Engineer: Which surface of the target, the bacterial protein GlcG, does this nanobody cover?

Analyst: A mostly helical patch, where exposed hydrophobic side chains lie beside several acidic ones and short loops form the edges. The structures and outcomes here are all computed, with a model judging each interface, and none is measured.

Engineer: Here are the sequences, each numbered sequentially, without an antibody numbering scheme.

Target: MDRLTLAQASQIVGVALEAAREHGFKPMAVVVLDEAGHLKAAQREDGASMSRVDIAQGKAWASASMGVSSRALLARAKDNPTFFNALSAMNAGKFIPQTGAVVIRNEAGDVLGAVGASGGTGDEDEMICIAGVTAAGLQHG

Starting nanobody: EVQLVESGGGLVQAGESLRLSCAASGSTIEGLYVGWYRQPPGKQREGVAAIANEELVIYAESVKGRFAISKANAKNTVYLQMNSLRPEDTAVYYCKVLVGGRSYWGQGTQVTVSS

Co-folded model of the target and the binder:
Amino acid sequence: MDRLTLAQASQIVGVALEAAREHGFKPMAVVVLDEAGHLKAAQREDGASMSRVDIAQGKAWASASMGVSSRALLARAKDNPTFFNALSAMNAGKFIPQTGAVVIRNEAGDVLGAVGASGGTGDEDEMICIAGVTAAGLQHG
Amino acid sequence: EVQLVESGGGLVQAGESLRLSCAASGSTIEGLYVGWYRQPPGKQREGVAAIANEELVIYAESVKGRFAISKANAKNTVYLQMNSLRPEDTAVYYCKVLVGGRSYWGQGTQVTVSS
């Protein structure tokens, strides 16, 4: 069974931050989790506030656990806020259904983990995550 | 091998428009990160716009409202529509795609905006 390697996770984080700098986005934190929601790699740029790692991780955790992007989770949370508030409480506040994370998949579509970012707009956060996943030769979704 | 060919650059007057094209071969670009970048004279290359799909498009603050990026998957091509051009938009424009664990760049197309 393919598993996300540290080399892949590090490449995802590095390329995501490089993309953020190339486009002049606000300072970011980027977090990559494996398929079990365990931390593989994380970096926070100078100037990114102390909460950005926790937010990025919560977005990534939500995506990995539900198998969909945090954009899709945001849409679901708007439709059923009571359930999604309960999910966040059940996970000690580490479930953040906000745009800025995507699932990492192999070619077969298996979930390898997720990457989340925080610091820019939700669209900016998601874009740099996609850049990182694509650069590692993996699929997103 | 993945290849990118930019076209559509040229010399224009301030206020005019240009449309840049980035035609890709060797890989489909559907679902991939594709970005437009520019390198002004004597400066570092900077991101201008990026697209992953129709719903996820990002612009540099300096070009918002003037530039529009789009992707025609059937033509395997990314476009950059540049309106209301200014002399500070003068640069070599490059497209970049990230695929197969690698970055691929075109050779660039010169855009010169005279005042």
């Amino acid at each position: 069974m393919d598993r996300l390697t540290l080399a892949q996770a590090s490449q995802i984080v590095g390329v995501a931050l490089e993309a953020a700098r190339e486009h002049g986005f606000k300072p970011m934190a980027v977090v990559v989790l494996d398929e079990a929601g365990h931390l593989k790699a994380a970096q926070r740029e100078d100037g990114a506030s102390m909460s950005r790692v926790d937010i990025a991780q919560g977005k990534a955790w939500a995506s990995a656990s539900m198998g969909v992007s945090s954009r899709a989770l945001l849409a679901r949370a708007k439709d059923n806020p009571t359930f999604f508030n309960a999910l966040s409480a059940m996970n000690a506040g580490k479930f953040i259904p906000q745009t800025g994370a995507v699932v990492i998949r192999n070619e077969a579509g298996d979930v390898l983990g997720a990457v989340g970012a925080s610091g820019g707009t939700g669209d900016e956060d998601e874009m740099i995550c996609i850049a990182g996943v694509t650069a590692a030769g993996l699929q997103h979704g | 091998e993945v290849q990118l060919v930019e076209s559509g650059g040229g010399l224009v007057q301030a206020g005019e428009s240009l449309r840049l094209s980035c035609a890709a071969s060797g890989s489909t670009i559907e679902g991939l990160y594709v970005g437009w970048y520019r390198q002004p004279p004597g400066k570092q290359r900077e991101g201008v716009a990026a697209i992953a799909n129709e719903e996820l498009v990002i612009y540099a603050e300096s070009v918002k409202g003037r530039f529009a990026i789009s992707k025609a998957n059937a033509k395997n091509t990314v476009y950059l529509q540049m309106n209301s051009l200014r002399p500070e938009d003068t640069a070599v424009y490059y497209c970049k795609v990230l695929v197969g664990g690698r970055s691929y760049w075109g050779q660039g197309t010169q855009v010169t905006v005279s005042s």

What does K to A at position 96, in the binder's CDR3, do?

Analyst: It is predicted to be very harmful. K96 forms a salt bridge with the target's E22, which the binder's Y37 and G47 also hydrogen bond to. With alanine, the model cannot place the binder reliably, suggesting that the positive charge helps accommodate that glutamate.

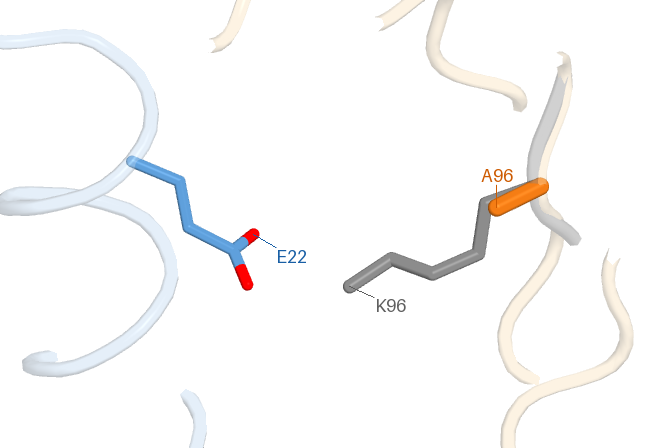
K to A at position 96 near target E22, overlaid on the starting pose, with the old side chain gray, the new one orange and target residues blue. These views use one predicted model apiece and draw its polar contacts as dashes; a bond that most other predictions lack is treated as absent in the text.

Engineer: And L to Q at position 32, in CDR1?

Analyst: That mutant ranks worse. L32 rests against the target's T134, while the polar glutamine finds no lasting partner. The binder also loses G31's backbone hydrogen bond to H140 and L98's contact with A135, so leucine may help seat this edge.

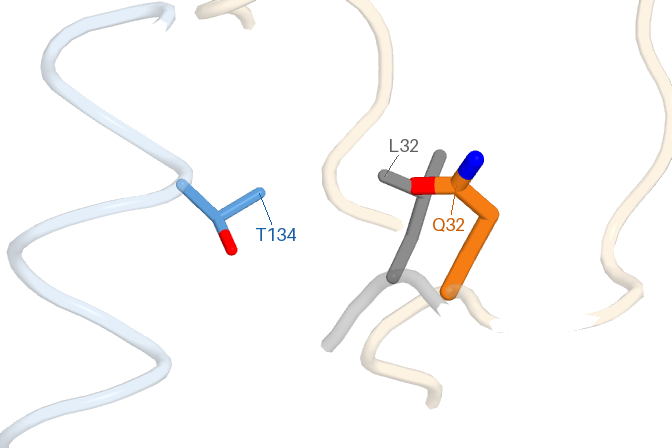
L to Q at position 32, beside target T134.

Engineer: What about I to F at position 58, in CDR2?

Analyst: Binding is predicted to be much weaker. I58 nestles among the target's F25, E124 and M127, and phenylalanine leaves no dependable pose. The ring is probably too bulky for that space.

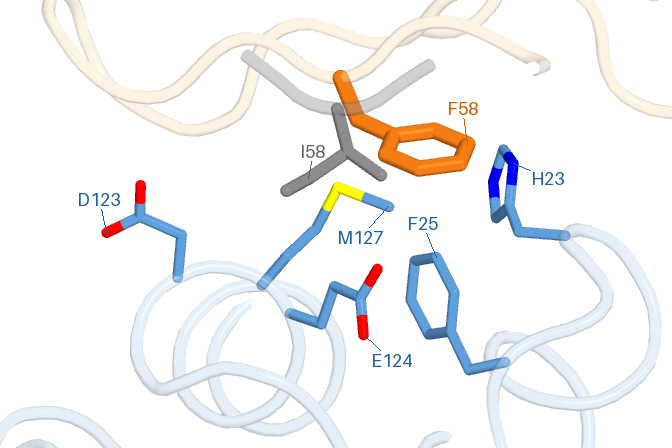
I to F at position 58, with target H23, F25, D123, E124 and M127.

Engineer: Suppose I to V at position 58 comes with R to N at position 102, in CDR3.

Analyst: The pair ranks better and becomes the working design. The smaller V58 keeps isoleucine's contacts and adds the target's D123, perhaps by settling closer. Residue 102 only grazes the target's A135, before and after. Since the edits arrive together, neither can take the credit alone.

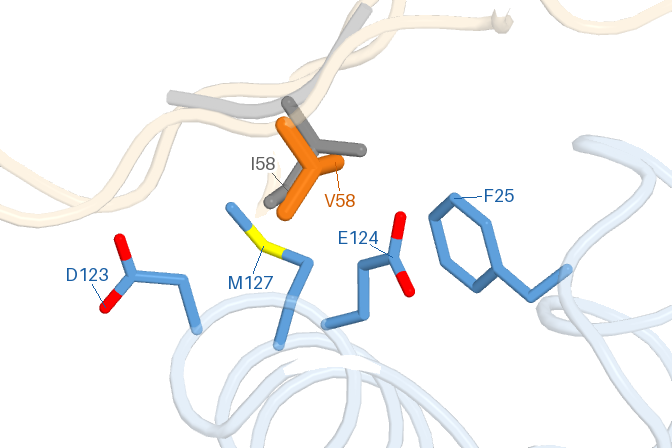
I to V at position 58, with target F25, D123, E124 and M127.

Engineer: How does L to I at position 56, in CDR2, compare?

Analyst: Weaker binding is predicted. L56 lies across the target's D123, E126 and M127. Isoleucine keeps the last two, but both it and the binder's V58 lose D123. Branching nearer the backbone seems to fit this surface less well.

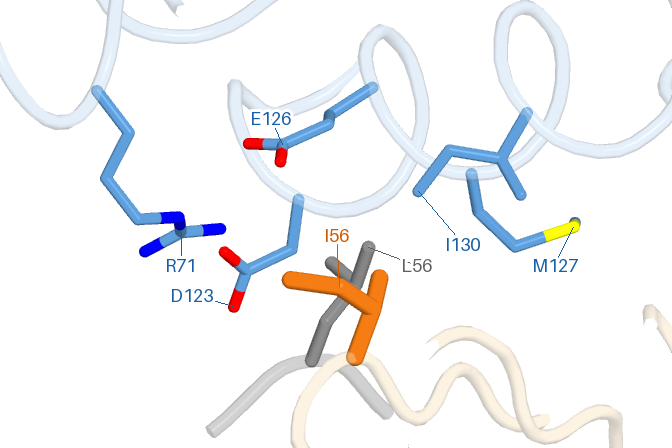
L to I at position 56, with target R71, D123, E126, M127 and I130.

Engineer: A to P at position 52, also in CDR2?

Analyst: It is predicted to be harmless, though no improvement, so A52 stays. Proline touches the target's M127 and I130, as alanine does. The binder's N53 gains contact with I130 and its L98 with T134, but G31, Y33 and Y37 lose hydrogen bonds, and its E61 nears the like-charged target E124. The gains and losses may cancel.

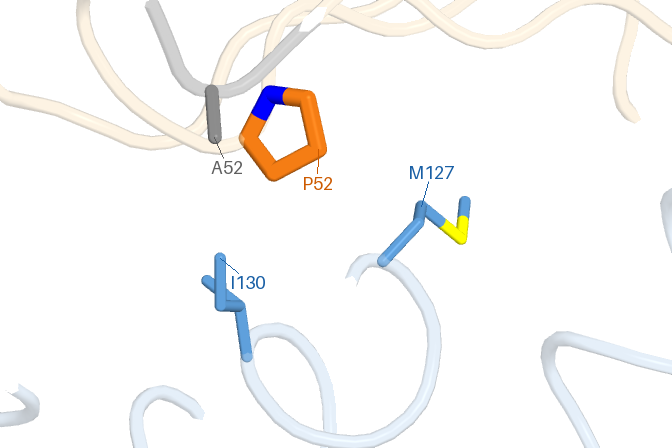
A to P at position 52, with target M127 and I130.

Engineer: What happens with Y to M at position 33, in CDR1?

Analyst: The mutant ranks below the working design. Methionine preserves tyrosine's packing against the target's M127 and A131 but has no hydroxyl to hydrogen bond with H23. The binder's A52 also loses I130. Hydrophobic contact alone apparently cannot replace what tyrosine supplies.

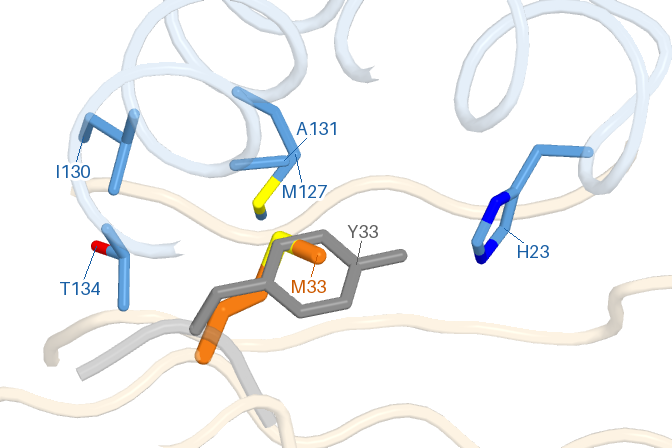
Y to M at position 33, with target H23, M127, I130, A131 and T134.

Engineer: And V to M at position 58?

Analyst: This is predicted to be strongly harmful. Valine fits against the target's F25, D123, E124 and M127, whereas methionine yields no trustworthy complex. As with phenylalanine, a longer side chain probably runs out of room.

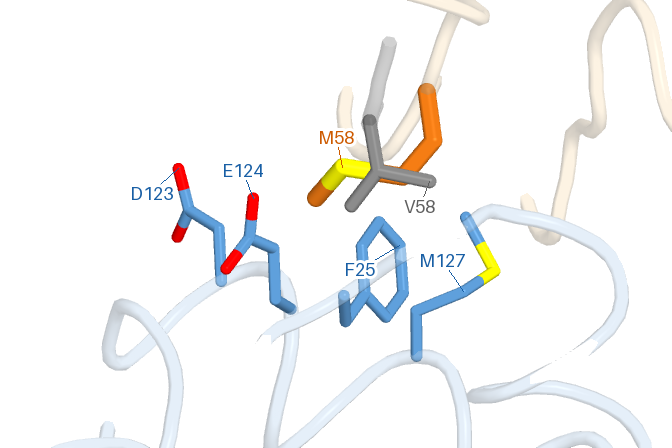
V to M at position 58, with target F25, D123, E124 and M127.

Engineer: Take two CDR2 edits together, A to R at position 50 and V to K at position 57.

Analyst: They rank far worse. A50 sits against the target's M127, V57 just brushes D123 and M127, and the mutant's placement is uncertain. Arginine may crowd alanine's space, but the lysine could be responsible too. Nearby acidic residues do not guarantee that added positive charge helps.

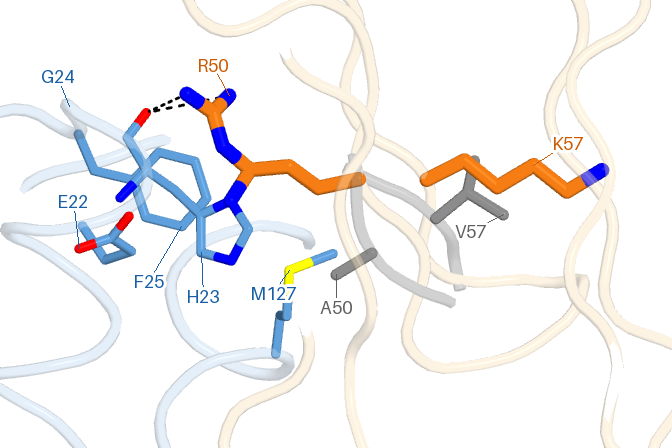
A to R at position 50 and V to K at position 57, with target E22, H23, G24, F25 and M127.

Engineer: What of G to D at position 101, in CDR3?

Analyst: The binder is predicted to bind far more weakly. G101 only skims the target's Q11 and the stretch from T134 to G137, yet with aspartate no convincing pose emerges. The loop may need glycine's flexibility, or there may be no room for a charged side chain.

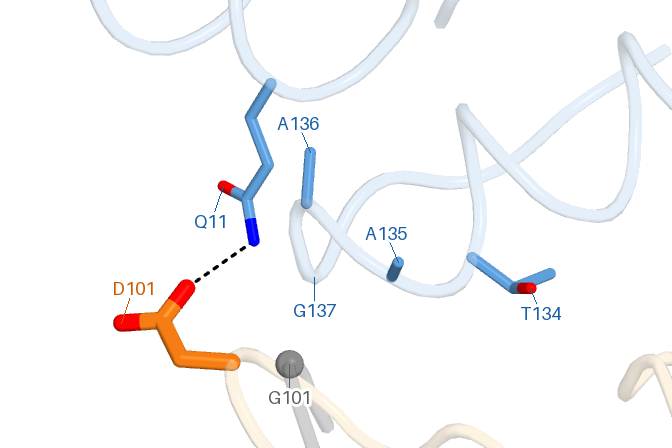
G to D at position 101, with target Q11, T134, A135, A136 and G137.

Engineer: How about A to V at position 52?

Analyst: It is predicted to be helpful, and the working design takes it on. Valine meets the same target residues, M127 and I130, and plausibly fills the space better. The binder's L98 gains contact with T134, and G101 forms a backbone-to-backbone hydrogen bond with that threonine, although G31 loses its bond to H140.

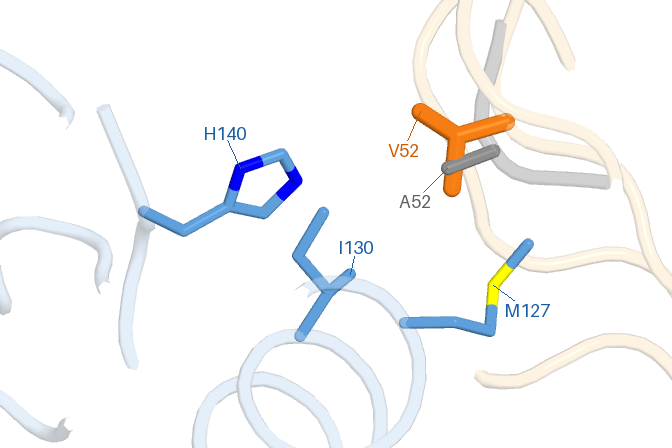
A to V at position 52, with target M127, I130 and H140.

Engineer: And V to K at position 58 with Y to K at position 59, both in CDR2?

Analyst: Much weaker binding is expected. V58 packs closely and Y59 lightly touches the target's F25 and E124, but with two lysines the model finds no reliable arrangement. That fits the trouble with long side chains at 58, though the loss of tyrosine may contribute.

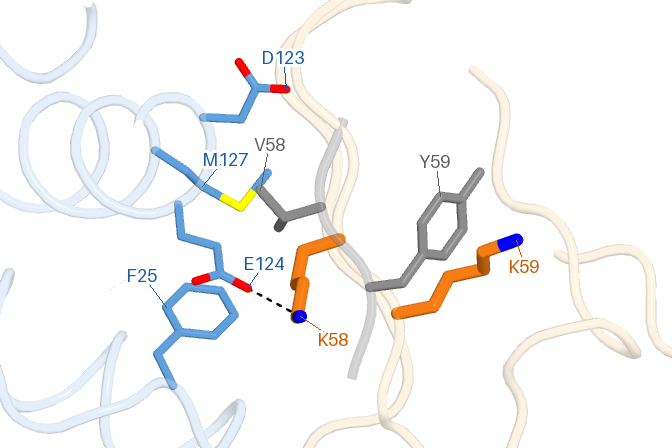
V to K at position 58 and Y to K at position 59, with target F25, D123, E124 and M127.

Engineer: Where does L to Y at position 98, in CDR3, land?

Analyst: It ranks about level, so leucine stays. Tyrosine retains the target's A131 and T134, reaches V15 and A135, and hydrogen bonds to E18. The binder's G31 regains its bond to H140, while G101 loses its bond to T134. More contacts need not mean a better design.

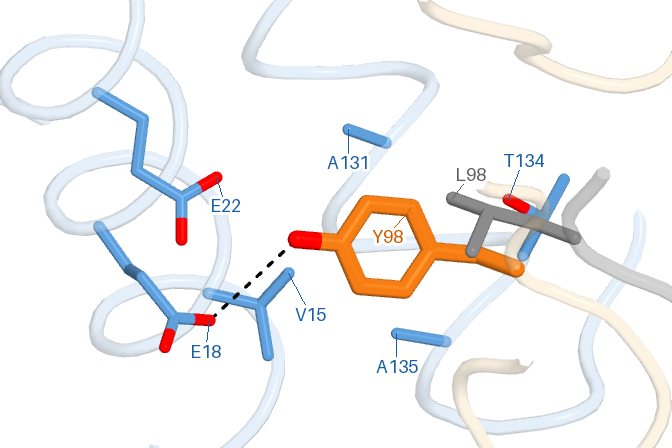
L to Y at position 98, with target V15, E18, E22, A131, T134 and A135.

Engineer: I to L at position 51, in CDR2?

Analyst: That ranks far worse. I51 hardly meets the target's M127, yet leucine leaves the pose in doubt. The contacts don't explain it, though isoleucine may support the shape of CDR2.

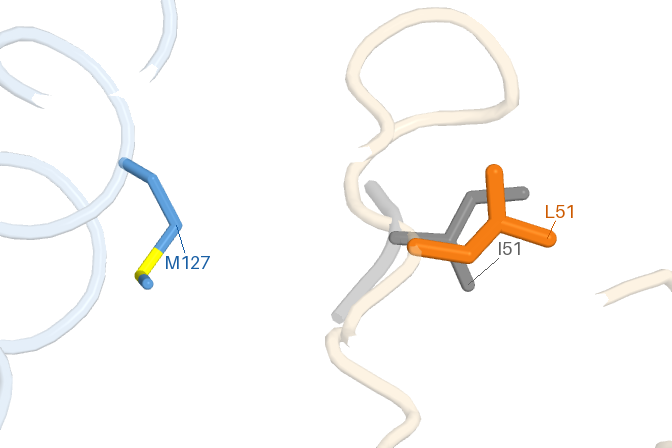
I to L at position 51, near target M127.

Engineer: What about L to I at position 56 together with Y to F at position 59?

Analyst: The combination is predicted to be very harmful. Residue 56 keeps the target's M127 but trades D123 and E126 for I130. F59 lacks even tyrosine's faint contacts, and G101's bond to T134 disappears. Isoleucine alone ranks worse in an earlier design, but that doesn't establish each edit's share here.

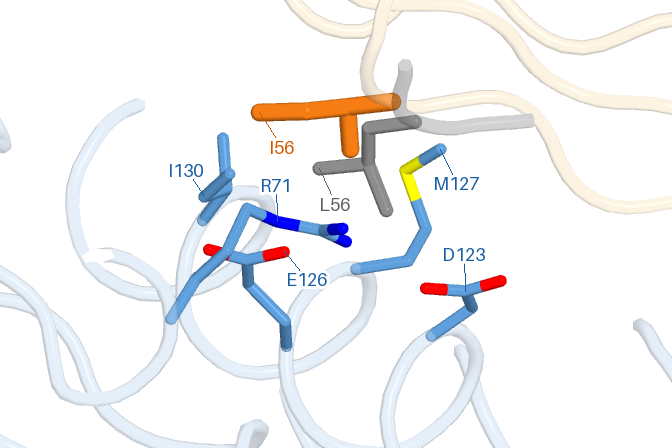
L to I at position 56, with target R71, D123, E126, M127 and I130.

Engineer: And A to S at position 50?

Analyst: This mutant is predicted to bind more tightly and becomes the working design. Serine keeps alanine's contact with the target's M127 and hydrogen bonds to H23, which no longer bonds with the binder's Y33. A small hydroxyl-bearing side chain here may be the better-placed partner for that histidine.

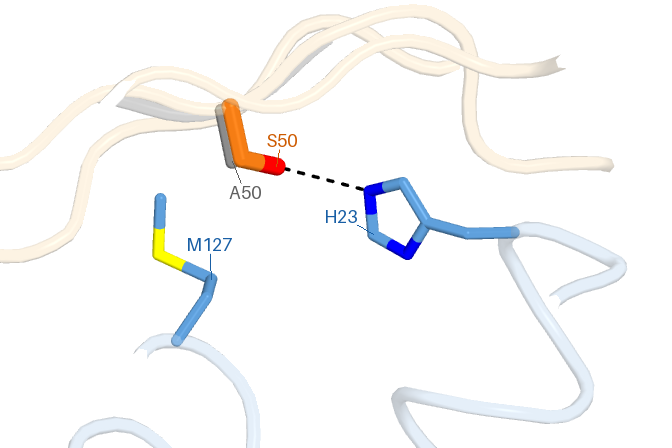
A to S at position 50, with target H23 and M127.

Engineer: Which design is best overall?

Analyst: That one, which ranks far better than the start and has a confidently predicted interface. It carries S50, V52, V58 and N102.

Final nanobody: EVQLVESGGGLVQAGESLRLSCAASGSTIEGLYVGWYRQPPGKQREGVASIVNEELVVYAESVKGRFAISKANAKNTVYLQMNSLRPEDTAVYYCKVLVGGNSYWGQGTQVTVSS

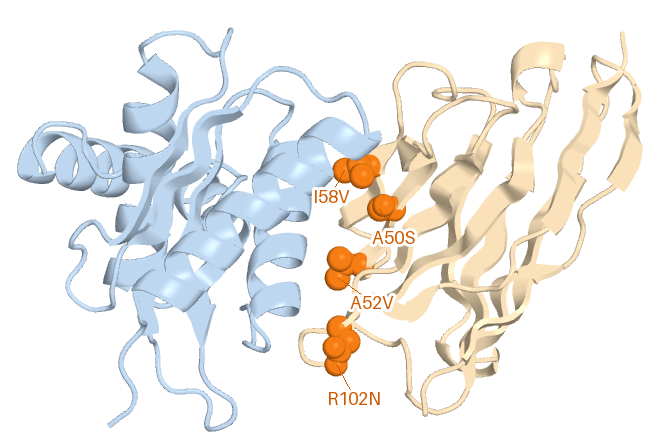
The final complex, with the target pale blue, the binder pale orange and side chains that differ from the start as orange spheres.

Engineer: So what does this target want from a binder?

Analyst: The predictions favor close packing around the target's M127, supplied by the binder's Y33, S50, V52, L56 and V58. That means tyrosine at 33, a small hydrogen-bonding residue at 50 for H23, compact hydrophobic residues at 52 and 58, and leucine at 56. At the edge, leucine or tyrosine at 98 covers the target's A131 and T134, and glycine at 101 bonds to T134's backbone.

On the polar side, the binder's framework residues Y37 and G47 hydrogen bond to the target's E22, and its K64 forms a salt bridge with E124. The predictions also favor keeping L32, I51 and K96, although none is among the final design's main contacts. They argue against long or bulky side chains at 58, isoleucine at 56, aspartate at 101, and the paired positive charges tried in CDR2.